# Interface mutations in a minibinder against peptidoglycan-associated lipoprotein

The starting design is a 69-residue helical minibinder that rests its first and third helices against bacterial peptidoglycan-associated lipoprotein. All structures and effects on binding described here are computed rather than measured.

Target sequence: MQGYLQNEIGDRVYFETNKHNINSAAAFILESQANWLNSTPGFQIIIEGHCDERGTREYNLALGERRANSVKEFLVSLGVDSGRITTISYGKERPAADGSTSESWAENRRSVTVVGSE

Starting binder sequence: DDDDELEENEAIFRRALRLARRFLAERGGGGDEEELAREFVREHRSLIKDDDQADVFAMAFRYYRRYYQ

Predicted starting complex, target first:
């Protein structure tokens, strides 16, 4: 199920520095996720919020949570039951790309949708 | 640039954390989080330059309430 999400729909969306808004690229992916979730009941998802390395752990934990909640709010606006969605923030503690480059930072400013058990 | 905006937001976040501590100590932490967050932002609007900074204040309030209350 995670493989289908990752390979056929898209499991992650990206943000600009300090931002948590859903841009058009993110909206396209999240609309597909919502369509899938609405047609496939009976499982939970976890929305992870992530940040690049810059800034304090506290600030990034808060920003990651806001990013995850932006995604949740968007999915709920498309009909996904809020009870299916749990948010979590990893701040800057779980980078997708290592390194102090603009490319690595862009990969890390993200939200990841994870299929939970049951 | 991105680095300058980050430094500004982080400074605002840190200040807002201290203000959230005081706000909650004076009023207690009970009640609806969104209503309290709006009240917190409204009470401190003289310190808030734009909507982005208002978001940072609200972020700091929710963070404080979740982790330090």
């Amino acid at each position: 199920m995670q493989g289908y999400l990752q390979n056929e729909i898209g499991d992650r969306v990206y943000f600009e520095t300090n931002k948590h808004n859903i841009n058009s690229a993110a909206a396209f992916i999240l609309e597909s996720q919502a369509n899938w979730l609405n047609s496939t009941p009976g499982f939970q998802i976890i929305i992870e919020g992530h940040c690049d390395e810059r800034g304090t752990r506290e600030y990034n934990l808060a920003l990651g949570e806001r990013r995850a909640n932006s995604v949740k709010e968007f999915l709920v606006s498309l009909g996904v039951d809020s009870g299916r969605i749990t948010t979590i923030s990893y701040g800057k503690e779980r980078p997708a790309a290592d390194g102090s480059t603009s490319e690595s930072w862009a990969e890390n400013r993200r939200s990841v949708t994870v299929v939970g058990s049951e | 640039d991105d680095d300058d905006e980050l430094e500004e937001n982080e400074a605002i976040f840190r200040r807002a954390l201290r203000l959230a501590r005081r706000f909650l100590a004076e009023r207690g932490g009970g009640g609806d989080e969104e209503e309290l967050a709006r009240e917190f932002v409204r009470e401190h609007r003289s310190l808030i330059k734009d909507d982005d900074q208002a978001d940072v204040f609200a972020m700091a309030f929710r963070y404080y309430r979740r982790y330090y209350q």

Binder helix 1 runs past the target loops containing T17, N18 and R54 to T56, and gathers L6, N9, E10 and F13 around target Y59. Binder helix 3 lays M59, Y63 and Y67 along the target helix that carries E58 to R66. Salt bridges join binder D3 to target R54, binder D52 to target K19, and binder R66 to target E65. Each trial makes one mutation in the incumbent, the best design so far, and is compared with it.

## Trial 1. E5->D

The helix 1 mutation E5->D comes out behind in the prediction. Binder E5 makes a backbone hydrogen bond with target N18, whereas the mutant cannot be placed reliably on the target. A backbone contact does not readily explain sensitivity to side-chain length.

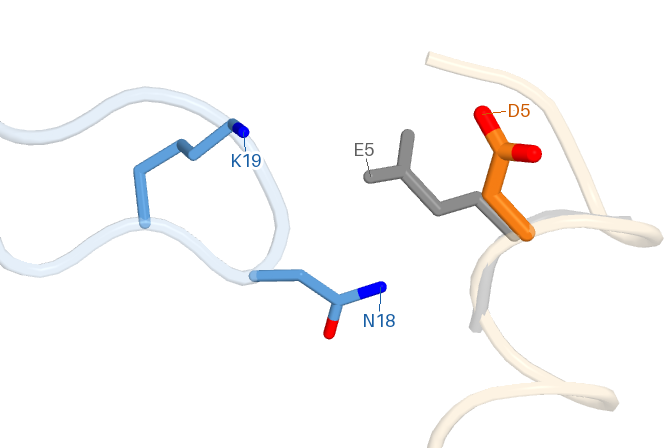
Binder E5->D near target N18 and K19, with the old side chain in gray, the new one in orange and target residues in blue. Dashes in these pictures mark polar contacts in a single prediction; a bond that most other predictions lack is treated as absent in the text.

## Trial 2. L6->S

With L6->S, the design falls behind the incumbent. The leucine, on helix 1, lies against target R54 and Y59, and the serine variant has no dependable binding geometry. A small polar side chain probably cannot replace that nonpolar surface.

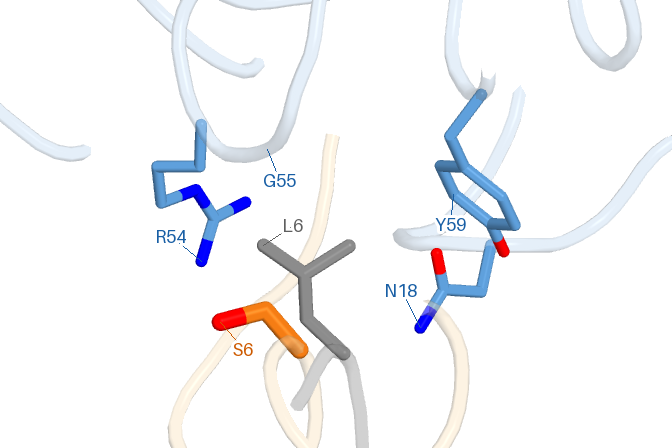
Binder L6->S with target N18, R54, G55 and Y59.

## Trial 3. M59->S

M59->S, on helix 3, comes out far behind in the prediction. The methionine reaches across target Y59, A62, L63 and R66. The mutant's placement is uncertain, plausibly because serine leaves this patch uncovered.

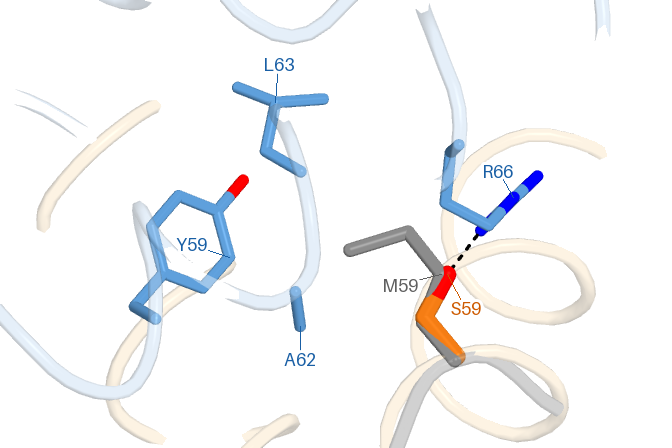
Binder M59->S facing target Y59, A62, L63 and R66.

## Trial 4. M59->Q

The prediction puts M59->Q far behind. Methionine's packing around target A62 and L63 gives way to a poorly defined complex. Glutamine has a similar reach, which suggests that length is insufficient without nonpolar character.

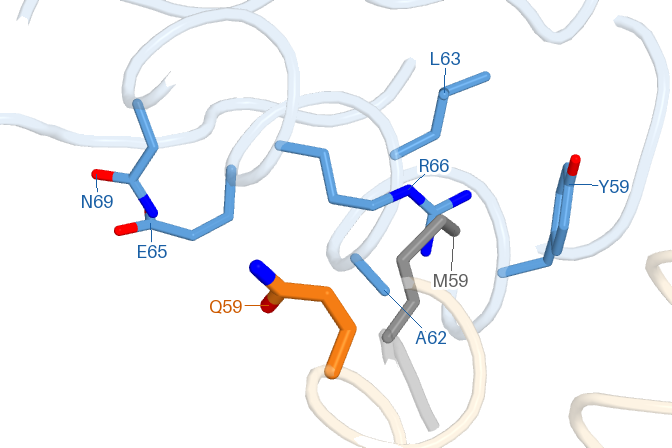
Binder M59->Q amid target residues including Y59, A62, L63 and R66.

## Trial 5. Y63->K

Y63->K leaves the design far behind the incumbent. This helix 3 tyrosine covers target E58, L61 and A62, and no convincing arrangement emerges with lysine. Any attraction to target E58 apparently fails to make up for the broad ring.

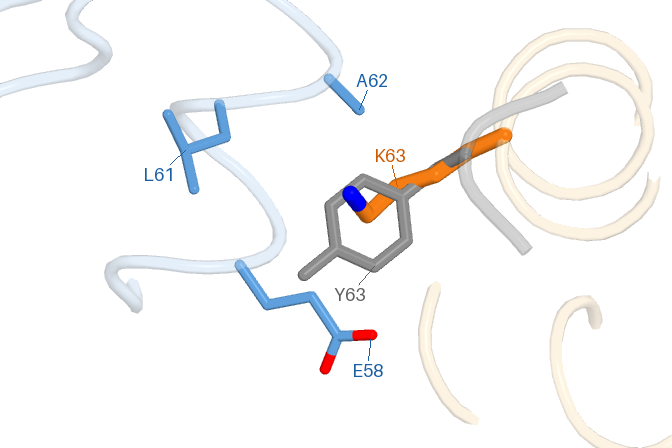
Binder Y63->K beside target E58, L61 and A62.

## Trial 6. A58->D

A58->D comes out ahead in the prediction. The helix 3 alanine has no lasting contact with the target, but aspartate rests against target R66 and forms a salt bridge with it. The added negative charge may also ease repulsion between that arginine and nearby binder R62. D58 is carried forward.

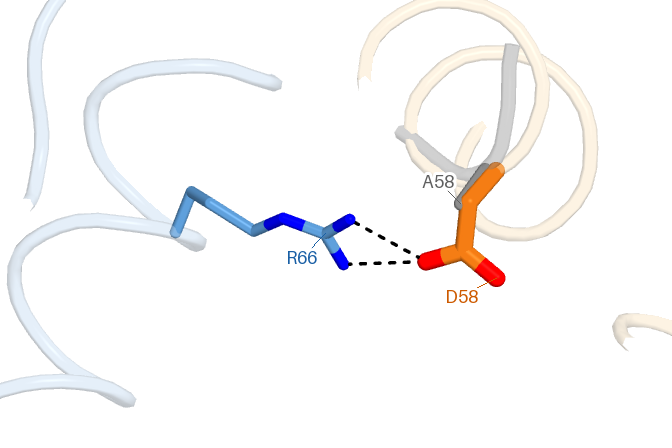
Binder A58->D next to target R66.

## Trial 7. M59->L

Against the new incumbent, M59->L lands far behind. Methionine spans target Y59, A62, L63 and R66, while the leucine variant finds no trustworthy fit. Both are hydrophobic, so the longer, unbranched shape of methionine seems to matter as well.

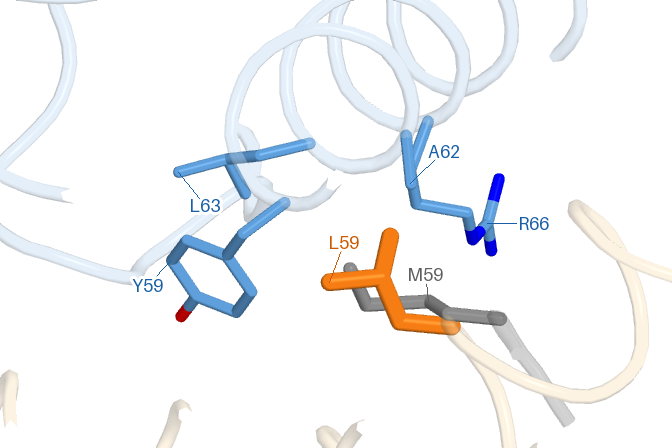
Binder M59->L with target Y59, A62, L63 and R66.

## Trial 8. D3->E

D3->E finishes about level with the incumbent. Near the start of helix 1, the salt bridge to target R54 dwindles to a glancing contact, while binder E10 gains packing against target T56. Either the bridge contributes little or the changes offset each other. D3 is retained.

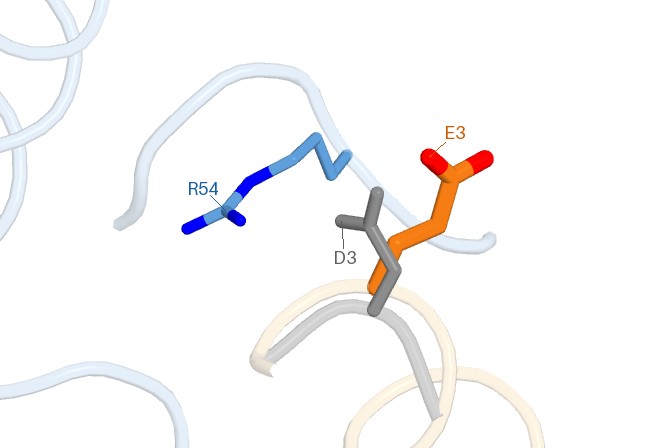
Binder D3->E near target R54.

## Trial 9. L6->F

The L6->F variant comes out behind in the prediction. Phenylalanine keeps leucine's contacts with target R54 and Y59 and also reaches N18 and G55. Binder E10 trades packing against target G55 for packing and a hydrogen bond with T56, and binder M59 loses contact with target R66. The larger ring may unsettle its neighbors more than its extra surface repays.

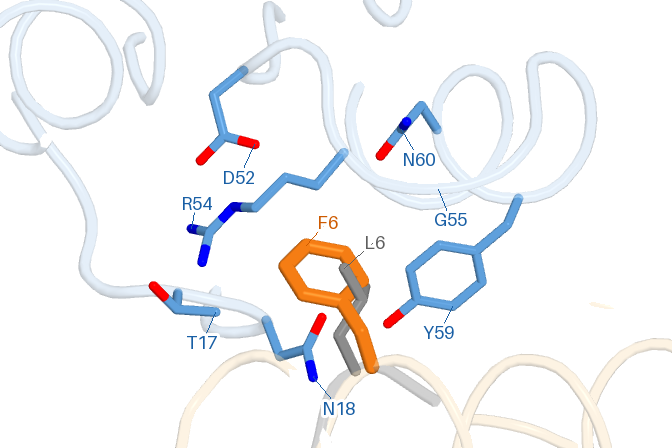
Binder L6->F among target residues including N18, R54, G55 and Y59.

## Trial 10. M59->D

M59->D drops the design far behind. Aspartate forms a salt bridge with target R66 and still touches A62, but gives up target Y59 and L63. Elsewhere, binder D55 settles against target R66, binder R62 is no longer close to that arginine, and binder N9 loses its packing with target N18. The more complementary charges appear unable to replace methionine's nonpolar coverage.

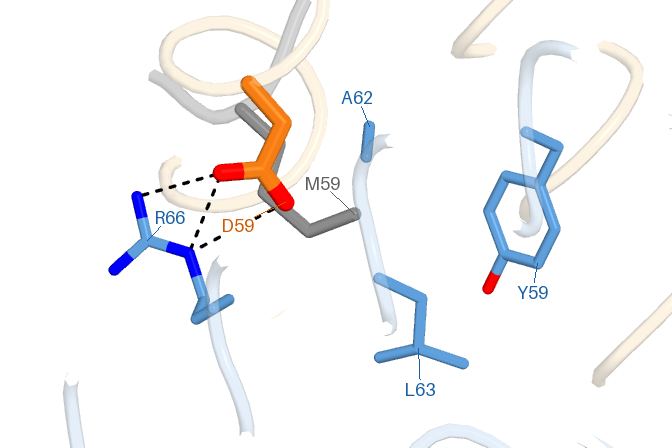
Binder M59->D opposite target Y59, A62, L63 and R66.

## Trial 11. Y63->L

In the prediction, Y63->L ends up behind the incumbent. Leucine preserves the packing against target L61 and A62 but no longer reaches E58. Together with the lysine result, this points to a benefit from the extent of the aromatic side chain.

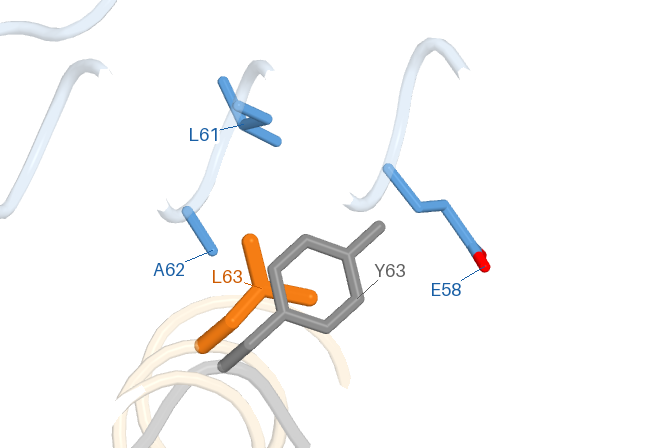
Binder Y63->L with target E58, L61 and A62.

## Trial 12. E10->V

E10->V comes out far ahead in the prediction. The helix 1 glutamate touches target G55 and Y59 and hydrogen-bonds to the T56 backbone, whereas valine keeps only the packing against Y59. The contacts alone do not explain the gain. A compact nonpolar group may suit the tyrosine ring while avoiding the cost of partly removing a carboxylate from water. V10 joins D58 in the incumbent.

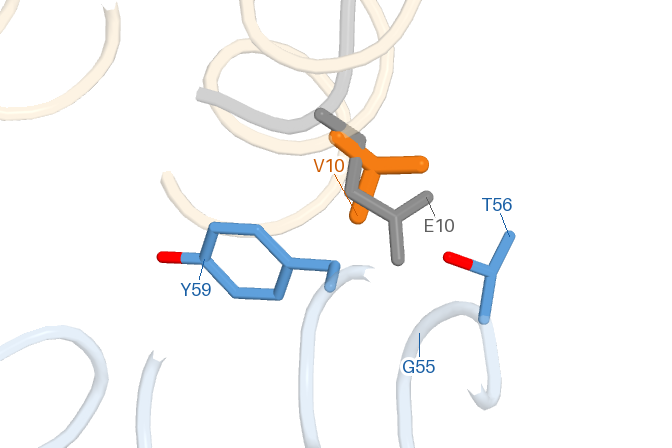
Binder E10->V beside target G55, T56 and Y59.

## Trial 13. E5->D

Made alongside V10 and D58, E5->D comes out roughly even. Aspartate preserves the backbone hydrogen bond with target N18. The contrast with trial 1 suggests that tolerance here depends on the rest of the interface. The incumbent keeps E5.

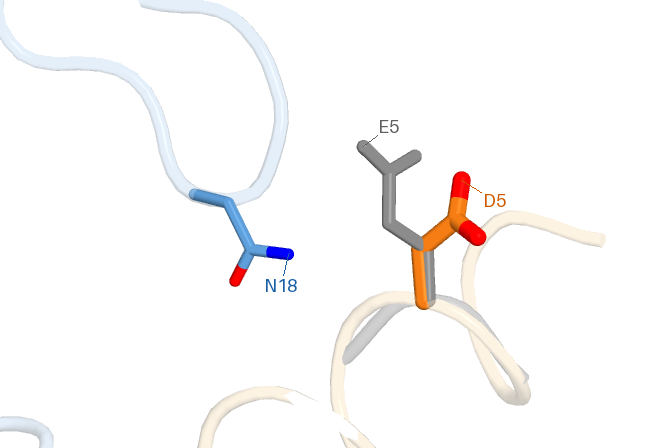
Binder E5->D next to target N18.

## Trial 14. R38->A

R38->A leaves the prediction essentially unchanged. The position lies on binder helix 2, and neither side chain makes a persistent contact with the target, consistent with the neutral result. The mutation is not adopted.

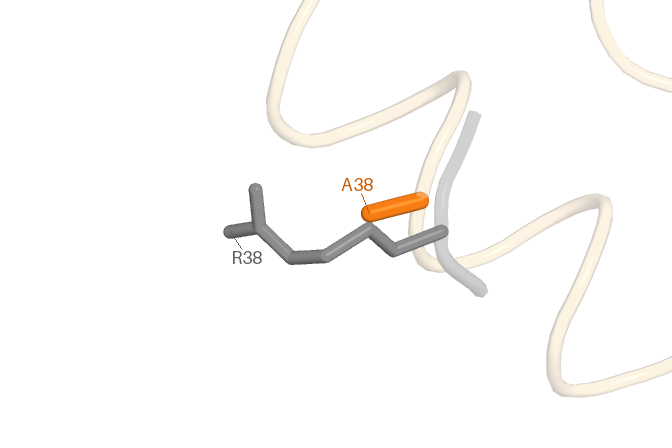
Binder R38->A, with no target residue near enough to be drawn.

## Trial 15. V10->I

The prediction places V10->I behind the incumbent. Isoleucine stays against target Y59 and adds contact with G55, but neighboring binder N9 loses its packing with target N18. The extra bulk may nudge helix 1 out of its preferred seat.

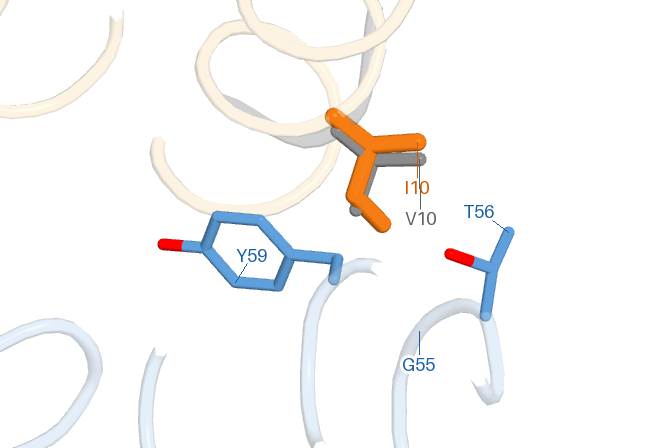
Binder V10->I with target G55, T56 and Y59.

## Trial 16. D58->I

D58->I comes out behind. Isoleucine makes no sustained target contact, and target R66 loses its salt bridges to both binder D58 and binder D55. As alanine also fares less well here, the acidic group is the likely source of aspartate's advantage.

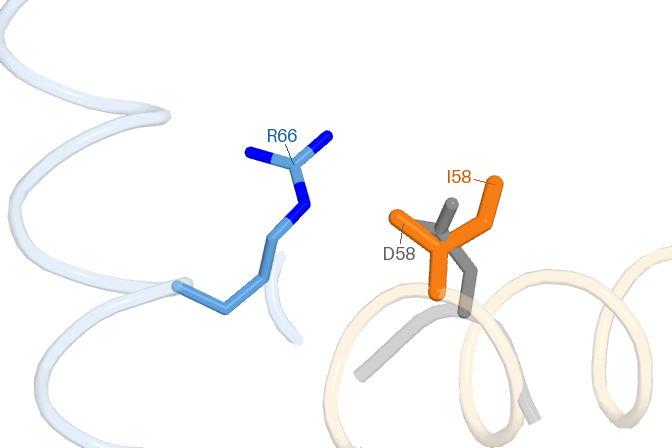
Binder D58->I near target R66.

## Trial 17. M59->L

With V10 now present, M59->L falls behind in the prediction. Leucine touches target A62 and R66 but misses Y59 and L63, which methionine reaches. Target R66 also loses its salt bridges to binder D55 and D58, along with its proximity to binder R62. Methionine may therefore both fill the patch and help align the surrounding charges.

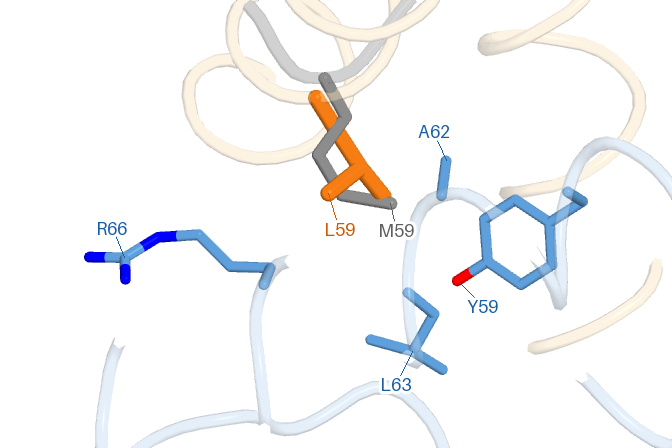
Binder M59->L facing target Y59, A62, L63 and R66.

## Trial 18. Y67->L

Y67->L runs about level with the incumbent. The tyrosine, near the end of helix 3, leans on target L61, while leucine has no consistent partner on the target. That contact appears dispensable, although Y67 stays in the design.

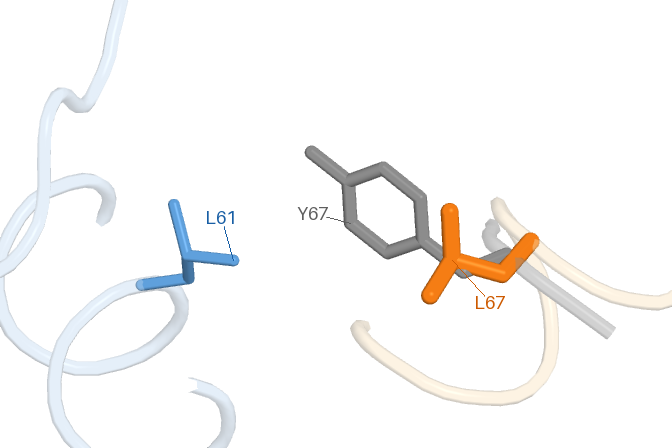
Binder Y67->L beside target L61.

## Trial 19. L6->Q

L6->Q comes out behind in the prediction. In this incumbent, leucine lies against target T17, R54 and Y59. Glutamine keeps T17 and R54, adds N18 and hydrogen-bonds to the R54 backbone, but leaves Y59. The new polar interaction seems a poor exchange for nonpolar contact with the ring.

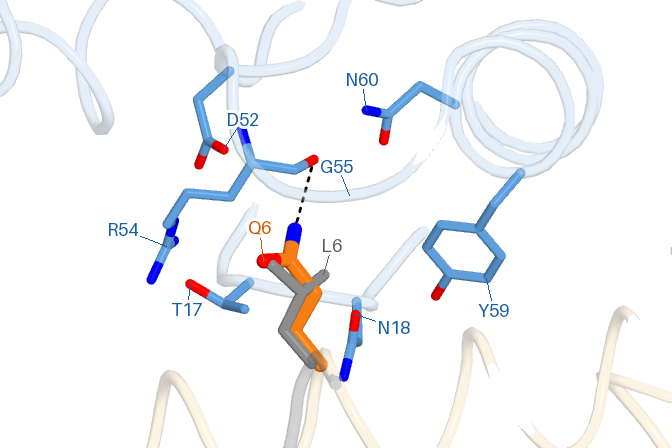
Binder L6->Q among target residues including T17, N18, R54 and Y59.

## The resulting design and what the predictions favor

The best design carries E10->V and A58->D. It comes out far ahead of the starting design in the prediction, and its interface is modelled with confidence.

Final binder sequence: DDDDELEENVAIFRRALRLARRFLAERGGGGDEEELAREFVREHRSLIKDDDQADVFDMAFRYYRRYYQ

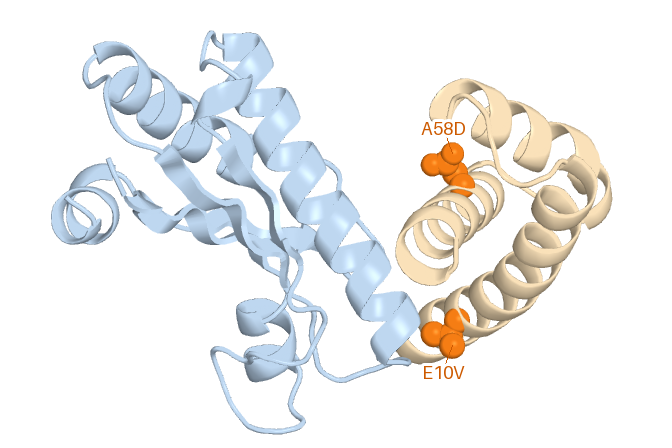
The final complex, with the target in pale blue, the binder in pale orange and the mutated side chains V10 and D58 as orange spheres.

The predictions favor closely fitted nonpolar side chains over target Y59, L61, A62 and L63. On binder helix 3, this means methionine at position 59, preferred to serine, glutamine, aspartate and even leucine, and tyrosine at 63, preferred to lysine and leucine. On helix 1, it means leucine at 6 and compact valine at 10. Binder N9 and F13 also meet target Y59, though their contributions are untested.

Beside this patch, the predictions favor aspartate at binder position 58, which joins binder D55 in pairing with target R66. Binder positions 3, 38 and 67 tolerate the mutations tried, as does position 5 once V10 and D58 are present. The changes to avoid, as modelled, are polar or charged side chains at binder positions 6, 10 and 59, bulk beyond leucine at 6 or valine at 10, and loss of the acid at 58 or the ring at 63.